# A nanobody interface with a phage protein

The target is a phage protein: MFEIKLKKGGVEKEFKKDFISVEDNLLAIEHQVRQQALYSGEKDIFNPAKHRKVNEAYLQMFVDMYQKQFTVEDLKQADMSILDELNELYLEALGGKKEESDEETEGEEKKEQ

The starting nanobody, numbered sequentially along its chain: EVQLVESGGGLVQPGGSLTLSCAASTFNFDLVDMAWYRQAPGKKRELVAYIRTSGSANYMKSVKGRFTISRDNAKNSVYLQMNSLRAEDTAVYYCAARRPGGIREYWGQGTLVTVSS

Computed backbone of the complex, before any changes:
Amino acid sequence: MFEIKLKKGGVEKEFKKDFISVEDNLLAIEHQVRQQALYSGEKDIFNPAKHRKVNEAYLQMFVDMYQKQFTVEDLKQADMSILDELNELYLEALGGKKEESDEETEGEEKKEQ
Amino acid sequence: EVQLVESGGGLVQPGGSLTLSCAASTFNFDLVDMAWYRQAPGKKRELVAYIRTSGSANYMKSVKGRFTISRDNAKNSVYLQMNSLRAEDTAVYYCAARRPGGIREYWGQGTLVTVSS
Repeated sequence: MFEIKLKKGGVEKEFKKDFISVEDNLLAIEHQVRQQALYSGEKDIFNPAKHRKVNEAYLQMFVDMYQKQFTVEDLKQADMSILDELNELYLEALGGKKEESDEETEGEEKKEQ
Repeated sequence: EVQLVESGGGLVQPGGSLTLSCAASTFNFDLVDMAWYRQAPGKKRELVAYIRTSGSANYMKSVKGRFTISRDNAKNSVYLQMNSLRAEDTAVYYCAARRPGGIREYWGQGTLVTVSS
């Protein structure tokens, strides 16, 4: 289960995501490709407009992963710390499991119990 | 928390060389991309060089061939070797870190490089 808190209309609301779907994985792969293309380009990596385009697509990816319960504008108004929380979802969507979990030993692997 | 500390700045003559160092603490260095930015007085901060976890790198056009970014994961450090320095390279140089995929960057305090006769 994944969850984030956002202020929407001046009120803090919690948004939840129960599991990572196949569509979430496809969206994460698309972001990975877009970002790699940006950072591989000799000119693009130095172009602020190209960075903004890729970074807004990154935010839209999370909007889509949470079934559009909030908007990119809602994310843009959030405290910057939310980017670290969102990135954890992106990483899990890419691989399905964290390699070195920051929450390691938080309970056991459910599958092995 | 992520902390980045730059060093190696100083006064150097045109045509000279300097090596900047950035030591990272409190995170998995081999999982982050690293960059050097610079800011001259009255100018916008600009990306100078970028190095990925793979070791591959990109350089701004004006420094390509003169500057080399490198990383030493065992020492949690990134370096900027600056050769053939010019007056226009005078700036405060900042080290930055970013996780692949993410858009947030973590910054150091900067180190001053002055290129002057």

All structures here are computed, and each verdict reflects a prediction about the interface, not a measurement of affinity.

## CDR2 and the tip of CDR3

The first candidate combines Y50→L and R52→K in the binder's CDR2, and the pair is predicted to be damaging. In the starting design, Y50 rests against target Y39 and I45, while R52 donates a hydrogen bond to the backbone of target Y39. Neither replacement can be placed reliably. Leucine lacks the broad ring and lysine has fewer hydrogen-bond donors, but the effects cannot be separated. The starting design remains the current lead.

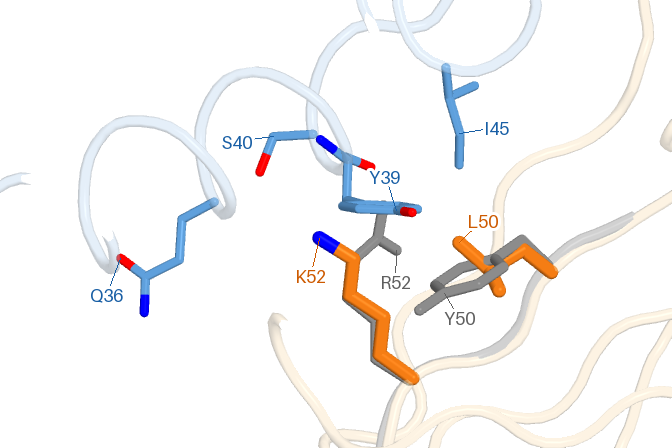
Y50→L and R52→K laid onto the earlier design's pose, with old side chains gray, new ones orange and target Q36, Y39, S40 and I45 blue. The close-ups each come from a single predicted structure, whose polar contacts are dashed; a bond that most other predictions lack is treated as absent in the text.

In CDR3, P100→L is predicted to be tolerated, ranking about level with the current lead. Proline only grazes target Q35, N87, Y90 and L91, and leucine just brushes N87 and L91. Elsewhere, binder R52 loses its hydrogen bond to target Y39 and binder R98 its packing against that residue, at no evident net cost. The substitution is not carried forward.

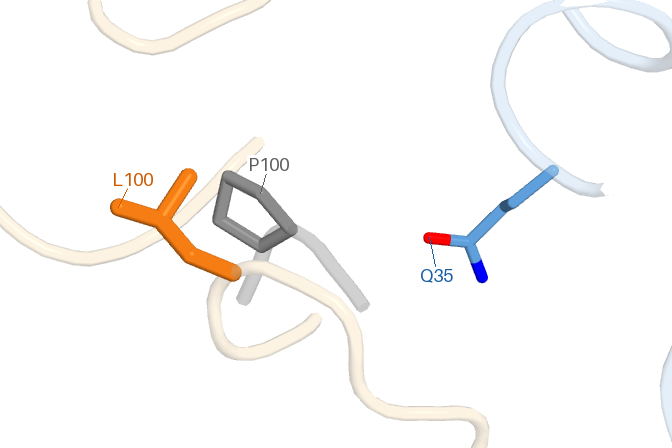
P100→L, shown with target Q35.

One residue along, G101→N is predicted to be damaging. The glycine backbone forms hydrogen bonds with H31 and Q35 on a target helix, whereas the asparagine candidate has no dependable modelled arrangement. Glycine can adopt backbone angles that are costly for most residues, and the loop may need that freedom here. G101 stays.

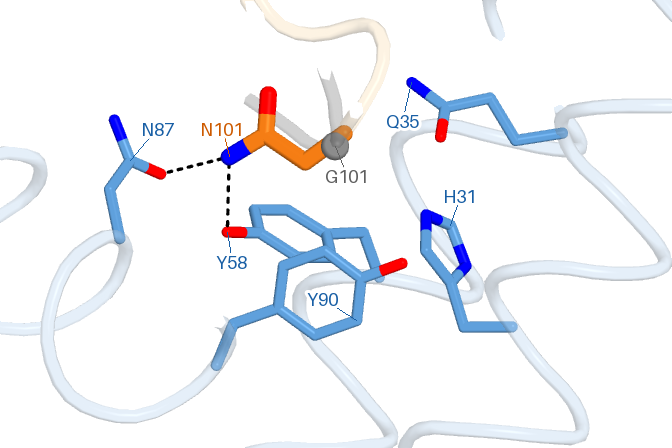
G101→N among target H31, Q35, Y58, N87 and Y90.

The prediction for G102→Q is also damaging. This glycine uses its backbone to bond with target Q35 and N87, and with glutamine the binding geometry becomes uncertain. Although glutamine has a polar group of its own, its side chain probably gets in the way where the main chain must approach the target closely.

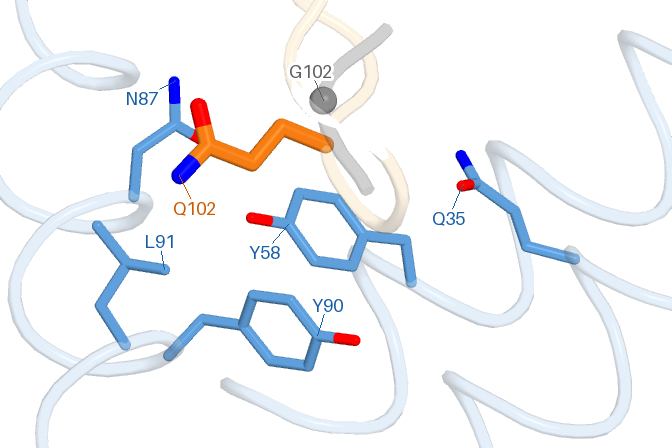
G102→Q with target Q35, Y58, N87, Y90 and L91.

## CDR3 along the target helices

The next candidate carries R99→K in CDR3 and is predicted to be advantageous. Arginine forms a salt bridge with target E88, while lysine makes only glancing contact with target D84 and N87. The positive charge is preserved, but a specific interaction disappears, so the contacts do not explain the gain. This candidate becomes the current lead.

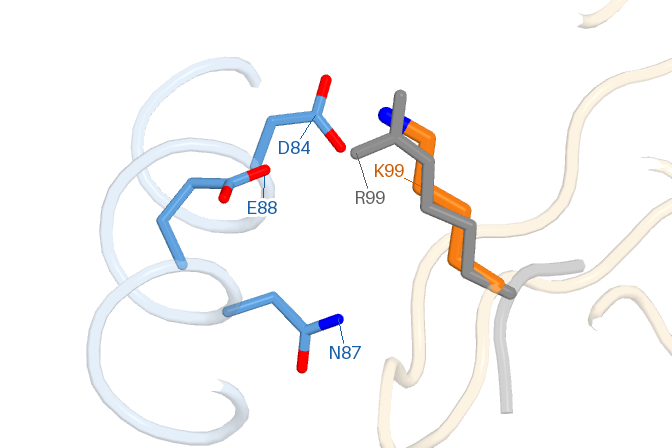
R99→K beside target D84, N87 and E88.

On that background, G102→F is predicted to be damaging. Glycine's backbone hydrogen bonds to target Q35 and N87 give way to a model too uncertain to interpret. Since a polar side chain and an aromatic one both fare poorly, the likely constraint is space or backbone shape more than polarity.

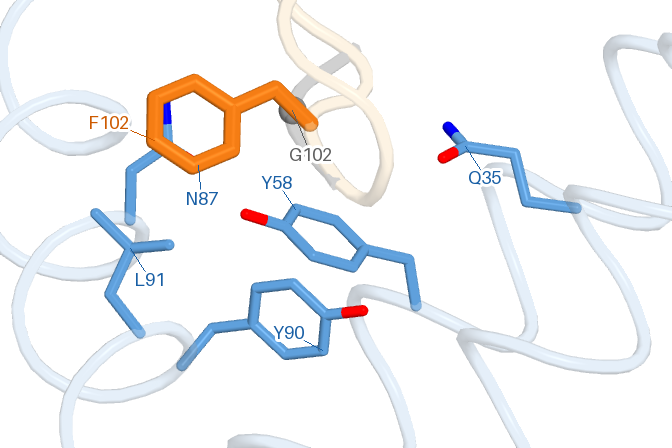
G102→F among target Q35, Y58, N87, Y90 and L91.

Further along CDR3, R104→L is predicted to be severely damaging. Arginine does two jobs here, lying against target M80 and L83 while pairing its charge with target D84. Leucine finds no convincing position. It could in principle supply nonpolar contact, but it is shorter and cannot form a salt bridge, which suggests that the site favors reach and charge together.

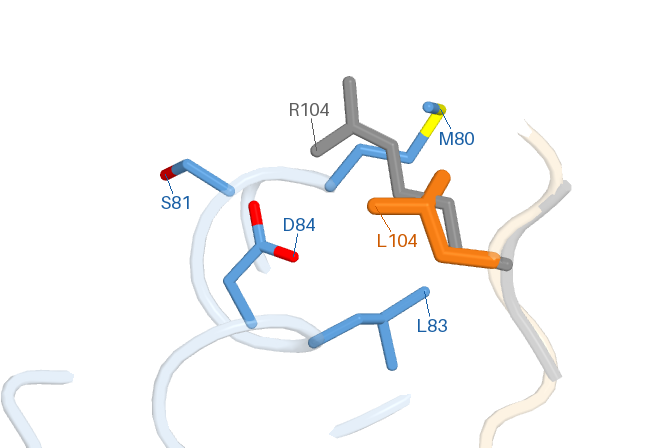
R104→L with target M80, S81, L83 and D84.

A strongly damaging prediction also follows K99→V. Lysine merely skims target D84 and N87, yet valine leaves the complex without a trustworthy pose. Such light contacts hardly account for so large a loss. Arginine and lysine are both long, flexible and positive, so a short, β-branched residue may distort the loop or remove a general attraction to the nearby acidic surface. The current lead keeps K99.

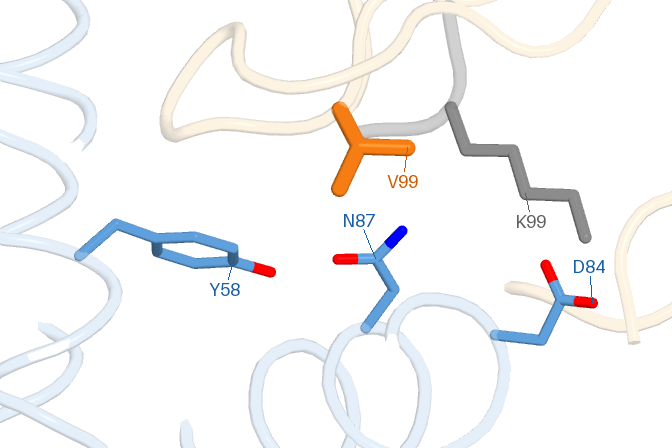
K99→V near target Y58, D84 and N87.

The CDR3 substitution P100→F is predicted to be damaging. In the current lead, the backbone of P100 makes a hydrogen bond with target N87, and phenylalanine preserves it. What disappears is a hydrogen bond between binder R98 and target Q35. Because leucine is tolerated in the starting background, proline itself may not be essential; the larger ring may instead shift neighboring parts of the loop.

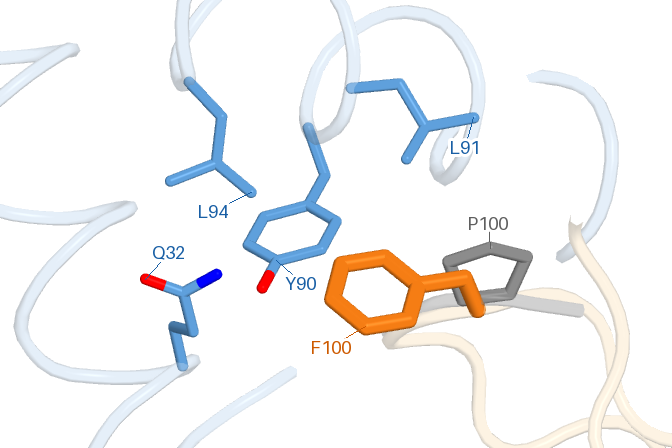
P100→F with target Q32, Y90, L91 and L94.

## CDR2 and the target loop

In CDR2, R52→T is predicted to be tolerated, with essentially no change in standing. Arginine reaches the backbone of target Y39 with a hydrogen bond, whereas the shorter threonine makes no persistent contact with the target. That bond therefore appears to contribute little in this background. With no gain from the substitution, R52 is retained.

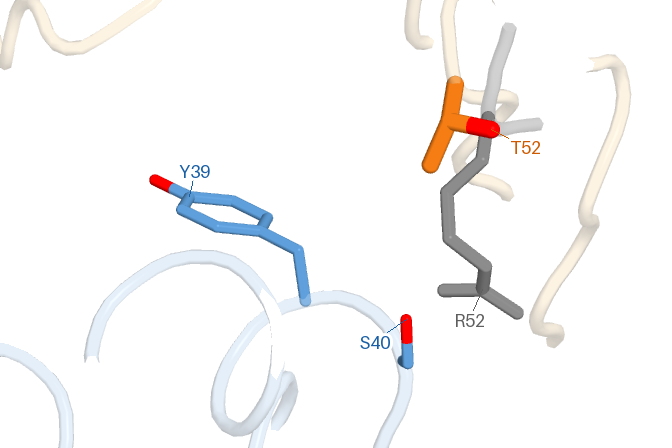
R52→T beside target Y39 and S40.

Also in CDR2, N58→I is predicted to be advantageous. Asparagine sits at the fringe of target Y39, S40, G41, E42 and I45. Isoleucine settles against the target's loop residues G41 and E42 and its helical residues I45 and F46. A branched hydrocarbon plausibly suits the latter pair better than an amide does, extending the nonpolar contact already made by binder L47 and M60. I58 joins K99 in the current lead.

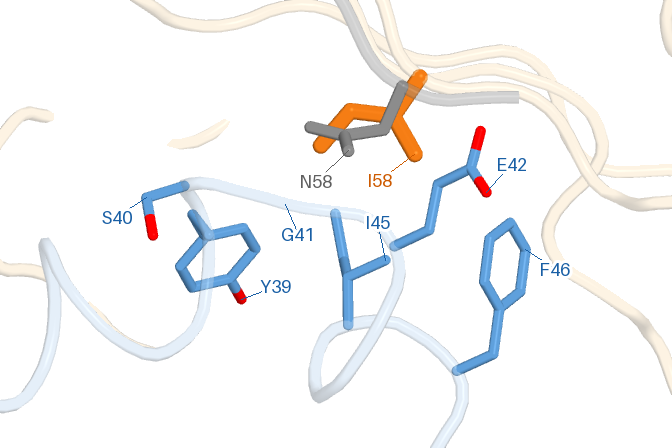
N58→I with target Y39, S40, G41, E42, I45 and F46.

## CDR1 and the body of CDR3

The candidate with V32→F in CDR1 receives a damaging prediction. Neither valine nor phenylalanine holds a steady contact with the target, although binder I58 loses its packing against target G41. The larger residue may disturb the arrangement of the binder's own loops, but the contacts offer no firm explanation. The substitution is set aside.

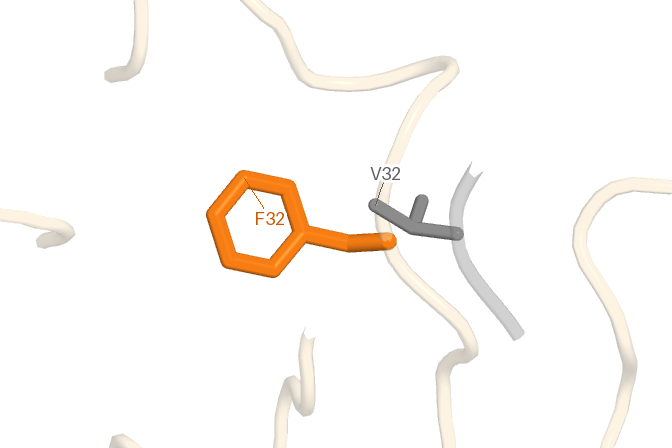
V32→F, with no target residue close enough to be drawn.

Tested again, now with I58 present, G102→F is predicted to be severely damaging. As before, glycine bonds through its backbone to target Q35 and N87, and the phenylalanine candidate cannot be positioned with confidence. Better packing in CDR2 apparently does not compensate for a bulky residue at this point in CDR3.

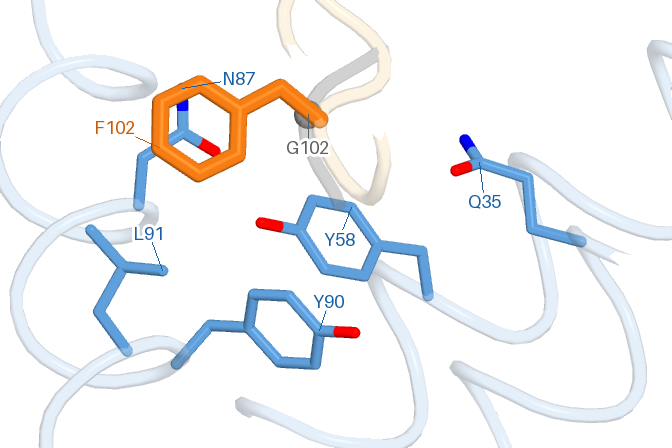
G102→F in the I58 background, with target Q35, Y58, N87, Y90 and L91.

At another CDR3 position, E105→L is predicted to be advantageous. Neither side chain engages the target consistently, and binder I58 again loses contact with target G41, so that loss alone is a poor guide to outcome. Removing a negative charge might help a loop that lies near target D84 and E88, or leucine might support the loop's shape, but no direct contact explains the gain. L105 is carried into the current lead.

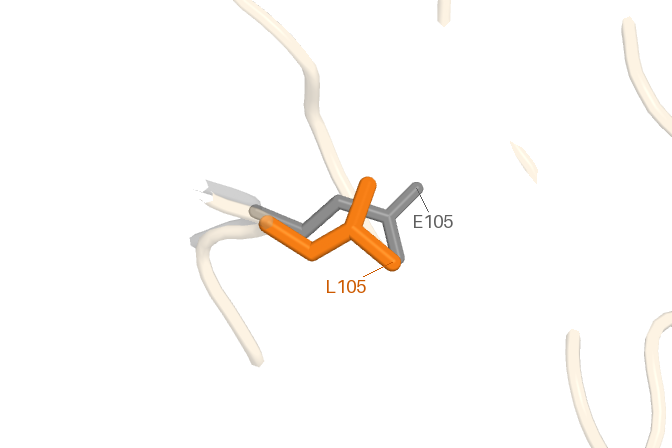
E105→L, with no target residue near enough to appear.

The reversal K99→R is predicted to be tolerated, leaving the ranking about where it is. Arginine restores the salt bridge to target E88 in place of lysine's faint contacts with target D84 and N87. Lysine's earlier advantage thus seems to depend on background, and in neither comparison does the salt bridge bring a net benefit. K99 stays.

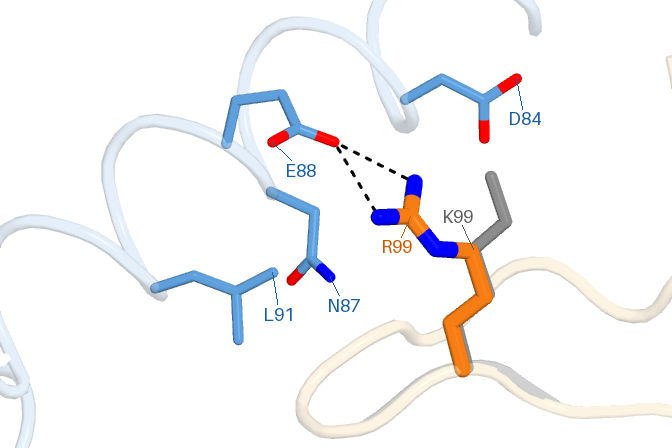
K99→R near target D84, N87, E88 and L91.

Shortening a CDR3 side chain with I103→V is predicted to be severely damaging. Isoleucine nestles against target N55, Y58 and L83, and valine touches the same residues, so the identity of the partners does not explain the loss. Valine is smaller by one methylene group and may fill the space between them less completely. Even a conservative substitution can be costly where the fit is close.

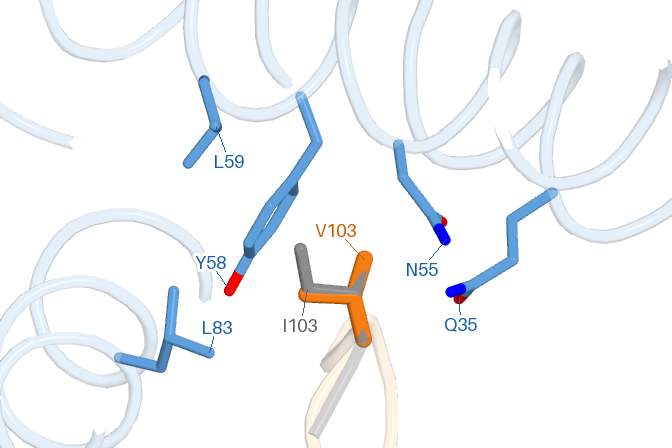
I103→V among target Q35, N55, Y58, L59 and L83.

## Around target H31 to I45

A candidate pairing V32→Y in CDR1 with Y50→N in CDR2 is predicted to be advantageous. Binder position 32 still has no lasting target contact. N50 keeps the packing against target I45 but gives up that against Y39, and binder R52 moves its hydrogen bond from the backbone of target Y39 to S40. A smaller residue at 50 might let CDR2 settle differently, but neither substitution is tested alone, so neither can take the credit. Both enter the current lead.

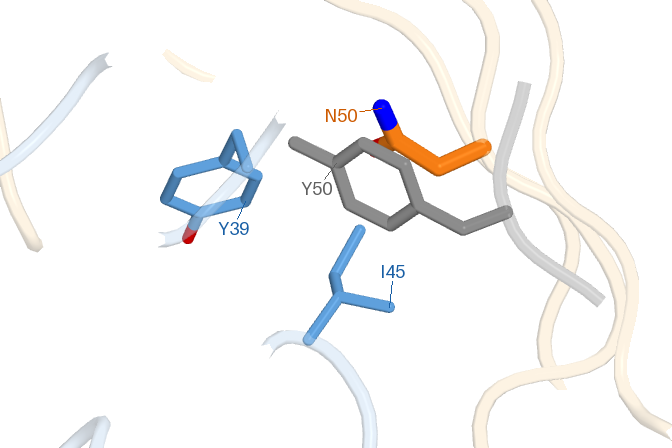
Y50→N beside target Y39 and I45.

At the tip of CDR3, G101→Y is predicted to be strongly damaging. Tyrosine retains the backbone hydrogen bonds to target H31 and Q35, adds bonds to Q32 and Q36, and lies against target Q32, Q36, Y90 and L94. Meanwhile, binder R52 loses its bond to target S40. The richer contacts do not explain the outcome. As with asparagine here, replacing glycine may strain the loop or alter how the binder sits, and the substitution is not kept.

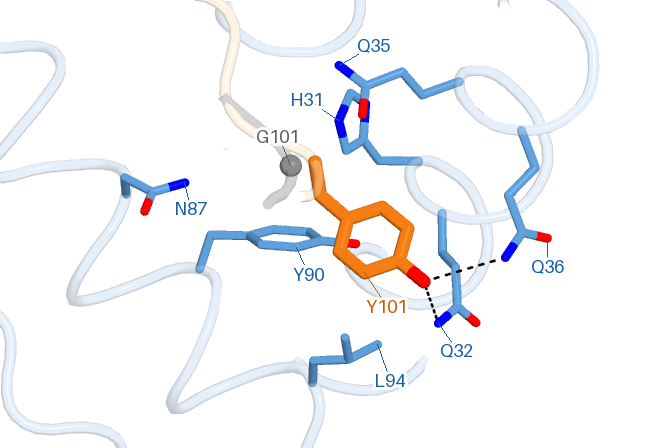
G101→Y with target H31, Q32, Q35, Q36, N87, Y90 and L94.

## The interface as a whole

The best design carries V32→Y, Y50→N, N58→I, R99→K and E105→L. It ranks far above the starting nanobody, and its interface is predicted with confidence.

Its sequence is: EVQLVESGGGLVQPGGSLTLSCAASTFNFDLYDMAWYRQAPGKKRELVANIRTSGSAIYMKSVKGRFTISRDNAKNSVYLQMNSLRAEDTAVYYCAARKPGGIRLYWGQGTLVTVSS

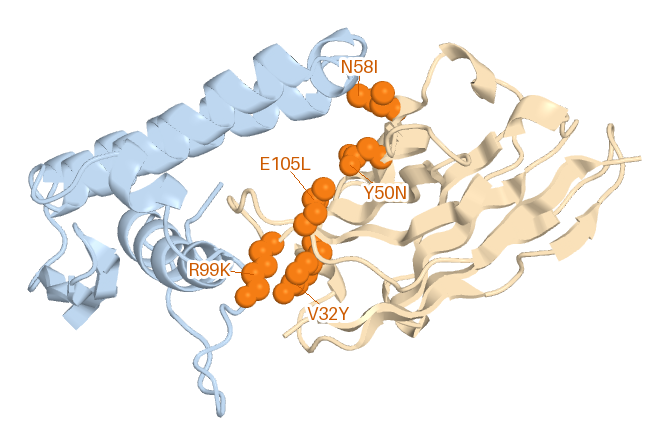
The whole final complex, with the target pale blue, the binder pale orange and the side chains that differ from the start as orange spheres.

The predictions favor a CDR3 that brings its backbone close to the target helices. Binder P100, G101 and G102 together make main-chain hydrogen bonds to target H31, Q35 and N87, and glycine is preferred over every alternative tried at 101 and 102. Position 103 favors the full bulk of isoleucine against target N55, Y58 and L83, and position 104 favors arginine, which spans target M80 and L83 and pairs with D84. Position 99 accepts a long, positive side chain. Binder R98 bonds to target Q35 and Y39, and binder Y106 to target D84, although neither is varied.

A second patch centers on target I45 and F46. Here the predictions favor hydrophobic isoleucine at binder position 58, alongside the framework residues L47 and M60, with framework K64 forming a salt bridge to target E42. Binder position 52 accepts threonine as well as arginine. Y32 and N50 are supported only as a pair, and L105 is favored without any steady target contact.

The predictions argue against adding side chains at the two glycines, trimming I103, placing leucine at 104 or valine at 99, introducing phenylalanine at 32 or 100, and combining L50 with K52. Overall, they favor preserving the close fit of CDR3 and covering the target's hydrophobic patch over simply adding contacts.